Student: The target is the dual-action ribosomal maturation protein DarP, from Wenzhouxiangellaceae.
Target sequence: MSRSRKYQNTVADTEHAEGRDSPSKTALKKQAHALQQLGLELSRLPSEFRRRAPMDDDLRDAIDQYLKMRAHEARRRQMQLIGKLLRAVDPAPLQAVVDAFAAGRALDAGRLHEAERWRDELIADDEAVTRWIARFPATNVQHFRTLVRNARREGAGIDISQRQPRSYRELFRIVRQMLEQDKAG
Starting binder, 64 residues: SKEELEEELKEFLKSAAKAFKSIYEMIEKNPNNLTKEQIDMIIFPLSYLSKQLLEMLKRIKKSK

Folding the sequences together gives this model.
Amino acid sequence: MSRSRKYQNTVADTEHAEGRDSPSKTALKKQAHALQQLGLELSRLPSEFRRRAPMDDDLRDAIDQYLKMRAHEARRRQMQLIGKLLRAVDPAPLQAVVDAFAAGRALDAGRLHEAERWRDELIADDEAVTRWIARFPATNVQHFRTLVRNARREGAGIDISQRQPRSYRELFRIVRQMLEQDKAG
Amino acid sequence: SKEELEEELKEFLKSAAKAFKSIYEMIEKNPNNLTKEQIDMIIFPLSYLSKQLLEMLKRIKKSK
Repeated sequence: MSRSRKYQNTVADTEHAEGRDSPSKTALKKQAHALQQLGLELSRLPSEFRRRAPMDDDLRDAIDQYLKMRAHEARRRQMQLIGKLLRAVDPAPLQAVVDAFAAGRALDAGRLHEAERWRDELIADDEAVTRWIARFPATNVQHFRTLVRNARREGAGIDISQRQPRSYRELFRIVRQMLEQDKAG
Repeated sequence: SKEELEEELKEFLKSAAKAFKSIYEMIEKNPNNLTKEQIDMIIFPLSYLSKQLLEMLKRIKKSK
């Protein structure tokens, strides 16, 4: 297991008494923070994205080791190693993967909101059920109408002791599932 | 609602613009000559973004 330990401050910065950040020092610190942030974002990618990211073997191995670590100090030192590895390559293609993933996550949040909107409309309005069936003709209509009716009944007559309306959540799950299947078209 | 779809598009484009900027910066460093390896490095993020954008536009078109 690779281990990096700062035993003495080995930053080649002289012990200058200036104490004030120069443009060069500030730029280097900003770059170092950005590369460690990139390393952290790479480690947070789902495994499918990480496999397709253009990482060399050393960087890939370092990230894989980071993901196995639990101790805070080991993880911190490993991320410092990852940052060093990122300085040795052009980080732009890796940053592009991270940003593409973030864009896809924004769409996933929107699909979640779309599913919530459909659920609420289906509960509120019979026309919404008709629009749903027209839009998703593979819908099991008998099952779907029963589920919508049950969710409506839960909302209209909710006993204040009820905490988790079952049909309401199940309707959301099915709506979300069908929206996900449709995006493959 | 249309307002929610517009916010989704805005958030997608904001994140996608960062990815395109990173790709542009790589190209600027190599203005005359991208290697096959460098092109392979950007194929995945570009393919993913293109697929996601097309799926989003289909959703917007169907909502009209």
The structures and binding effects discussed here all come from computation; none was measured. Let me begin with a design that makes three mutations: E4D and L5Y on helix 1, and F44E on helix 2. How does it do?

Tutor: Computed binding goes down, by a large margin, so the starting binder remains the working design. There, E4 pairs its charge with the target's R117, F44 lies against the target's F49, R52 and V97, and L5 has no steady contact. With the three mutations, the model no longer settles on a believable way of docking, so no new contacts can be read. One likely factor is that F44E puts a charged group where an aromatic ring had met F49 and V97, but the mutations came together and none can be singled out.

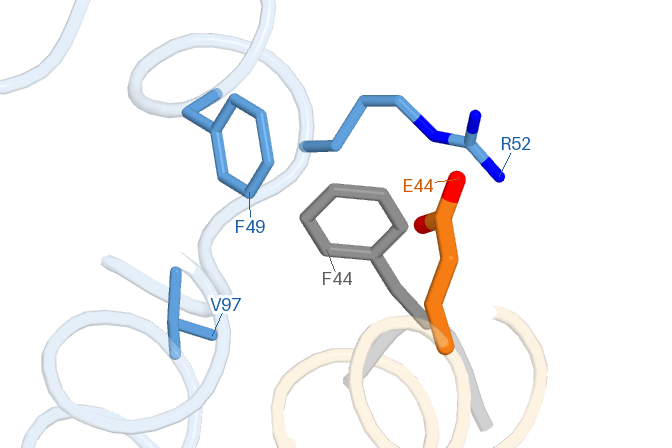
F44E laid onto the earlier design's pose, with the old side chain gray, the new one orange, and the target's F49, R52 and V97 blue. Here and below, any dashes link polar atoms that lie close in one sampled model; some don't hold up in repeat predictions, and the text doesn't count them.

Student: What about S1Y in the loop before helix 1, A16E on helix 1 and P45W on helix 2?

Tutor: Another large predicted loss, and the working design stands. Before the change, P45 sits on the target's A96 and V97, while S1 and A16 make only marginal contact, with R117 and A103. Afterwards the docking is again too uncertain to interpret. Tryptophan is far bulkier than proline, so crowding at position 45 may contribute, though this design can't separate it from the other two mutations.

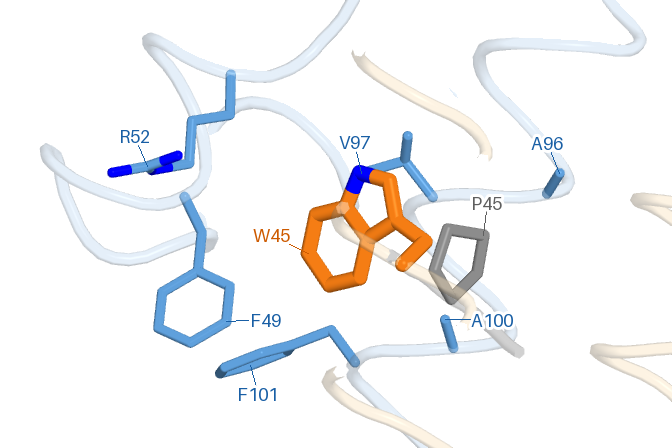
P45W, with the target's F49, R52, A96, V97, A100 and F101.

Student: Next, three mutations on helix 1: E4W, S15Y and A16D.

Tutor: Computed binding drops sharply, and nothing is carried forward. E4 had held a salt bridge to the target's R117, S15 had touched A103, and A16 had only grazed that same alanine. No dependable pose emerges for the new version. Tryptophan has no charge to offer R117, which may be part of the trouble, but S15Y and A16D changed at the same time.

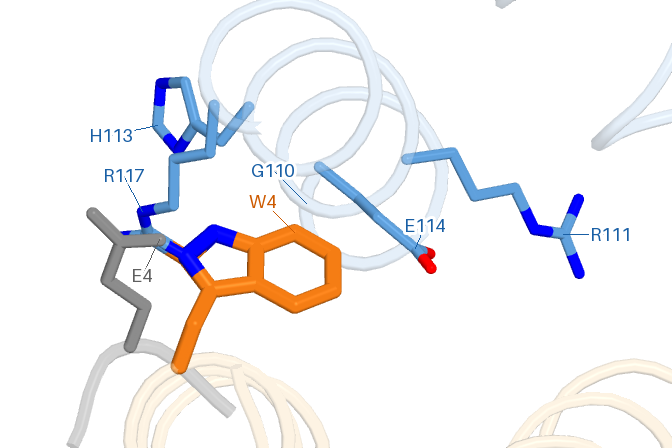
E4W, with the target's G110, R111, H113, E114 and R117.

Student: Now a single mutation, E8K, still on helix 1. That reverses a charge.

Tutor: It brings a predicted loss, a plain one rather than a collapse, and E8 stays. Lysine still rests on the target's G110, as glutamate did. Elsewhere, binder E55 gains a salt bridge with K183 and K62 settles against D182, but Q52 loses its hydrogen bond to R111. A likely reason is that a positive charge is unwelcome in a neighborhood that includes the target's R111.

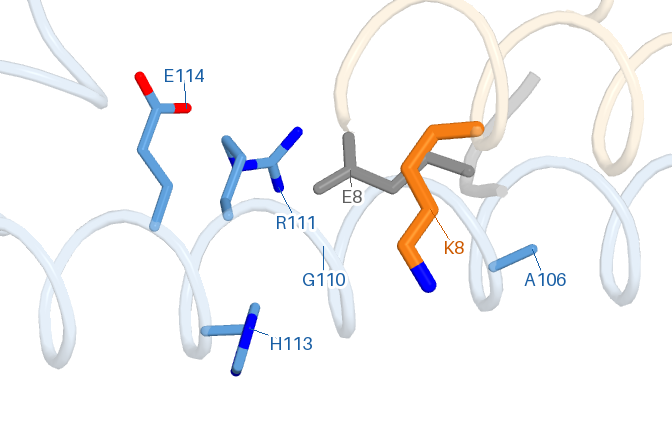
E8K, with the target's A106, G110, R111, H113 and E114.

Student: And M26L, further along helix 1? Both side chains are hydrophobic.

Tutor: Even so, computed binding goes down, and M26 is kept. Leucine touches the target's P93 just as methionine did. The differences appear at binder Q52, which gives up its hydrogen bond to R111 and leans on G104 instead. That lost bond may matter, but the contacts at position 26 itself don't explain the result.

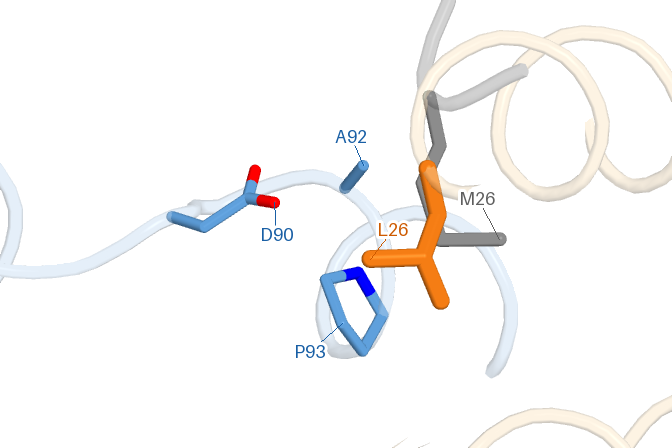
M26L, with the target's D90, A92 and P93.

Student: Let's move to helix 2, with F44L, E55M and R59Q together.

Tutor: This is a large predicted loss, so all three original residues remain. In the working design F44 covers the target's F49, R52 and V97; E55 lies on K183; and R59 forms a salt bridge with E114, despite having the like-charged R111 close by. The model finds no trustworthy pose for the triple mutant. E55M and R59Q both remove charge from a strongly charged stretch, while F44L removes a ring, and any of these could be responsible.

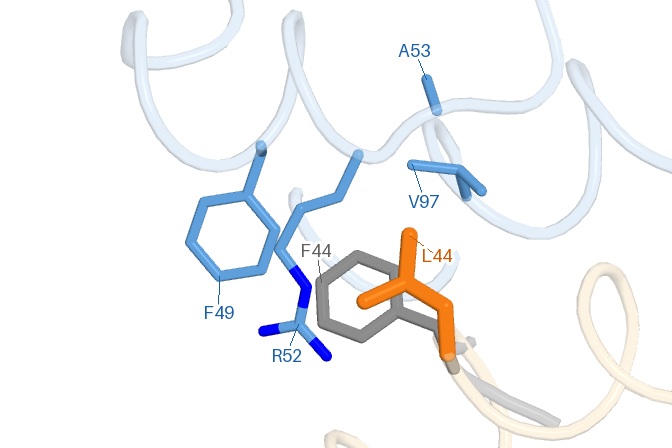
F44L, with the target's F49, R52, A53 and V97.

Student: What does S1T do, at the very start of the binder?

Tutor: Almost nothing: computed binding is about level, and S1 stays in the working design. Serine and threonine alike make only slight contact with the target's R117. Binder E55 picks up a salt bridge with K183, yet no predicted gain follows. The two side chains are both small and polar, and they sit at the fringe, so a flat result is reasonable.

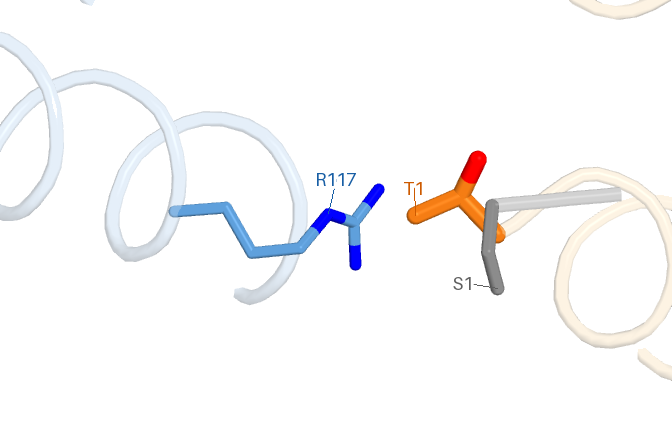
S1T, with the target's R117.

Student: Then A19L on helix 1, with L49F and K58R on helix 2?

Tutor: The prediction is a loss, and the working design is unchanged. It comes despite several new contacts. R58 makes a hydrogen bond to the backbone of the target's K183, and M26, K29 and Y48 reach A92, D90 and F101. Against that, position 19 trades D99 for A100, position 49 trades A100 for A103, I23 loses A96, P45 loses V97, and Q52 loses its hydrogen bond to R111. Perhaps the larger side chains at 19 and 49 disturb a close fit, but the three mutations aren't separated.

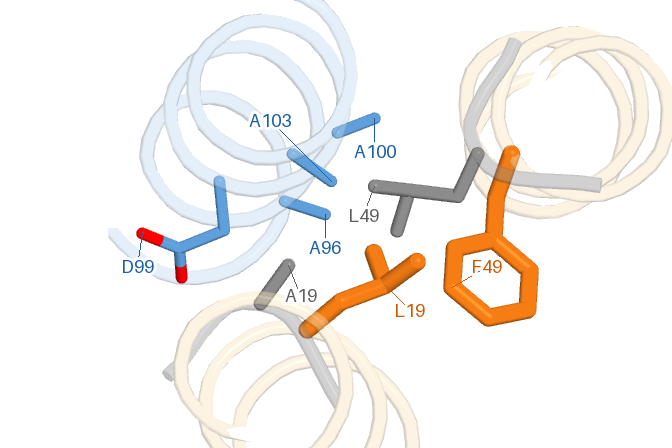
A19L and L49F, with the target's A96, D99, A100 and A103.

Student: How about F12L alone, on helix 1?

Tutor: Computed binding falls steeply, so F12 remains. The phenylalanine lies against the target's A103 and L107. With leucine there, the model has no pose it can stand behind. Since this is the only mutation, the predicted loss belongs to it. Leucine is hydrophobic too, so the likely issue is the smaller surface and the missing aromatic ring.

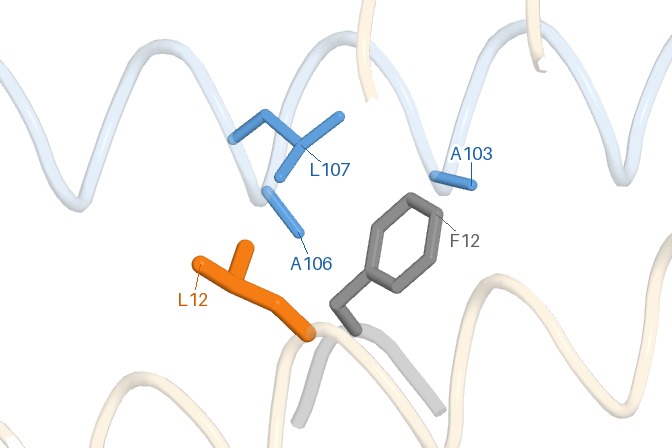
F12L, with the target's A103, A106 and L107.

Student: Now M56Q on helix 2, which swaps a hydrophobic side chain for a polar one.

Tutor: Computed binding goes up, and M56Q becomes part of the working design. Glutamine keeps the contact with the target's L107. Around it, the backbone of binder Q52 gains a hydrogen bond to R111, and K58 both touches K183 and hydrogen-bonds to its backbone. The one listed cost is I23's contact with A96. My inference is that a polar side chain is more at home here, close to the charged R111, while still long enough to cover L107.

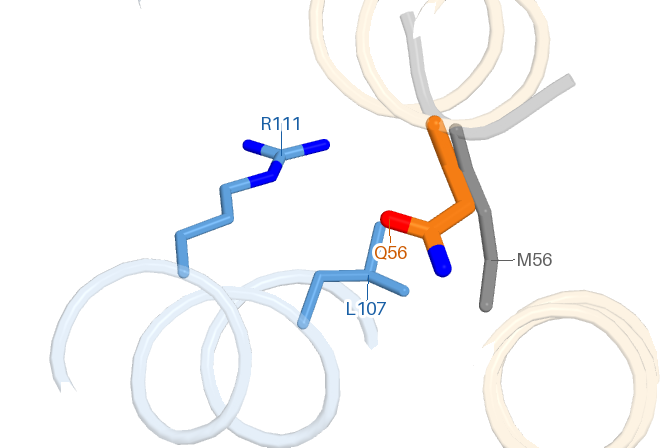
M56Q, with the target's L107 and R111.

Student: With Q56 in place, what happens with K18L on helix 1?

Tutor: There is no real change in computed binding, and K18 is retained. Both lysine and leucine lie against the target's D99. The only listed difference is that K58 no longer touches K183. The lysine wasn't forming a salt bridge with D99, which may be why losing its charge costs so little.

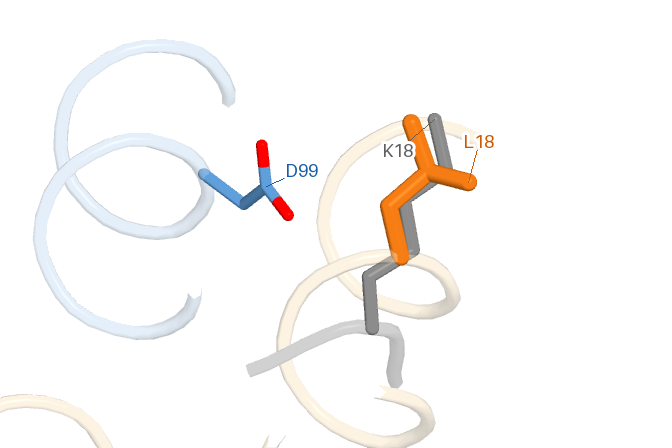
K18L, with the target's D99.

Student: Let me try S22N on helix 1 with M41L and E55K on helix 2.

Tutor: A large predicted loss; the working design keeps S22, M41 and E55. N22 drops the target's A92 but gains a hydrogen bond to D99. L41 keeps P54 and loses P93. Position 55 changes most: E55 had a salt bridge with R111, whereas K55 places a like charge near it and pairs with E180 instead. Q52 also gains contacts, with G104 and D108. Repulsion at R111 is a plausible cause, though the other two mutations may share in it.

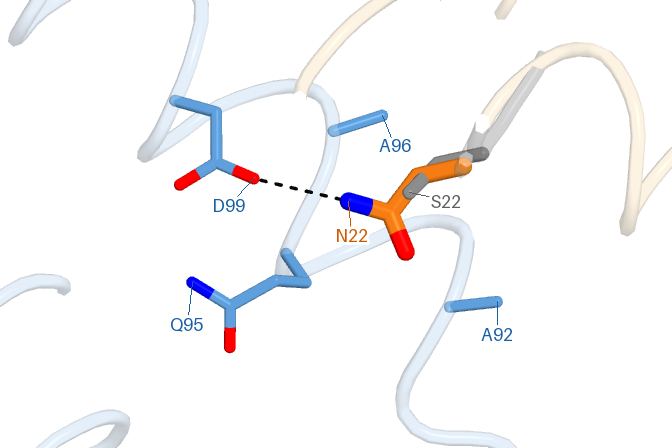
S22N, with the target's A92, Q95, A96 and D99.

Student: Next come S15Y on helix 1 and P45V and Q52N on helix 2.

Tutor: Here there's a predicted gain, and all three mutations enter the working design. Y15 touches the target's A102 as well as A103. V45 moves from A96 to V97 and A100. N52 gives up the backbone hydrogen bond to R111, keeps a hydrogen bond to that arginine, and adds contact with L107. E8, E11 and M41 also gain contacts, while F44 loses V97 and K58 loses K183. Extra hydrophobic coverage may explain the improvement, but the credit can't be divided among the three.

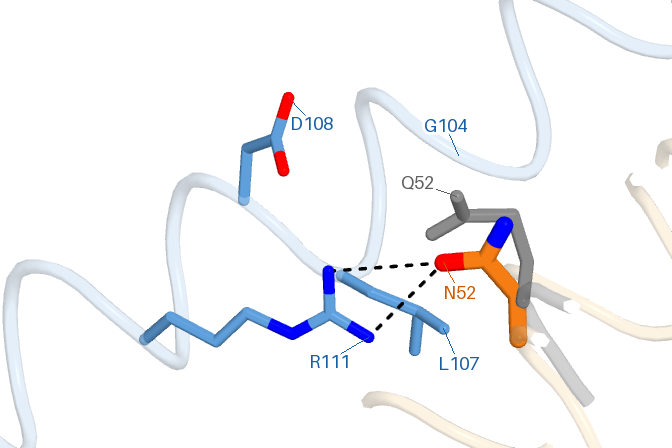
Q52N, with the target's G104, L107, D108 and R111.

Student: Back to position 26 on helix 1: M26T?

Tutor: Computed binding holds steady, and M26 stays. Threonine still touches the target's P93, and neighboring S22 gains Q95. So a smaller, more polar side chain is tolerated here, although leucine brought a loss in an earlier working design. Size and polarity don't account for both results.

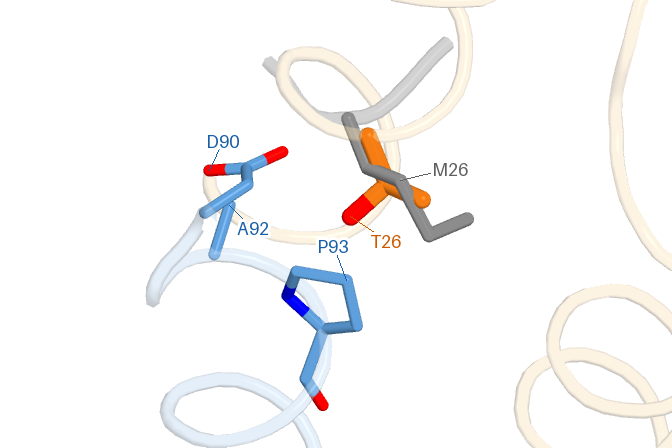
M26T, with the target's D90, A92 and P93.

Student: And E8G on helix 1, with E37S and S47E on helix 2?

Tutor: The prediction barely moves, and none of the three is adopted. G8 loses the contact with the target's G110 and only brushes A106 and L107. Position 37 stays marginal at P54, and position 47 still has no steady contact. E11 loses A106, and the hydrogen bond to R111 passes from N52 to Q56. Glycine removes E8's charge without reversing it, which may be why it's milder than E8K.

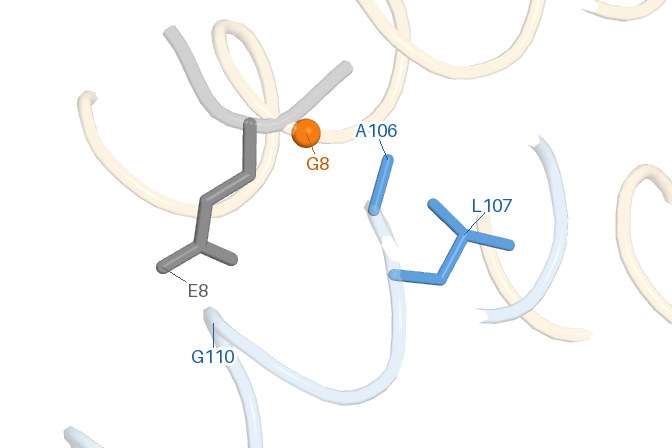
E8G, with the target's A106, L107 and G110.

Student: Which design comes out on top?

Tutor: The one carrying S15Y, P45V, Q52N and M56Q, with a large predicted gain over the starting binder and a confidently modelled interface.
Final binder: SKEELEEELKEFLKYAAKAFKSIYEMIEKNPNNLTKEQIDMIIFVLSYLSKNLLEQLKRIKKSK

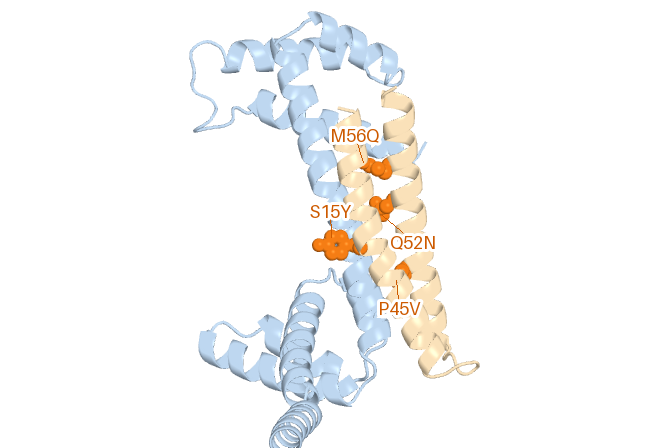
The whole final complex, with the target pale blue, the binder pale orange, and the side chains that differ from the start shown as orange spheres.

Student: So what does this target want from a binder?

Tutor: The predictions favor two helices laid over its alanine-rich surface, with charges matched around the rim. The clearest single requirement is an aromatic side chain at position 12, against A103 and L107. F44 also looks worth keeping beside F49 and R52, though both of its replacements were tested in groups. Tyrosine at 15 and compact valine at 45 belong to the improved combination; tyrosine also appeared in a failed one, so its own effect is open.

Near R111, the predictions favor polar side chains: glutamine at 56, which was tested alone, and asparagine at 52, which was not. Acidic residues at 4 and 55 suit R117, R111 and K183, while R59, K62 and K29 can pair with E114, D182 and D90. Avoid a positive charge at 8, and be wary of one at 55. Positions 1 and 18 look forgiving, while 26 accepts threonine but not leucine, for reasons the contacts leave unclear.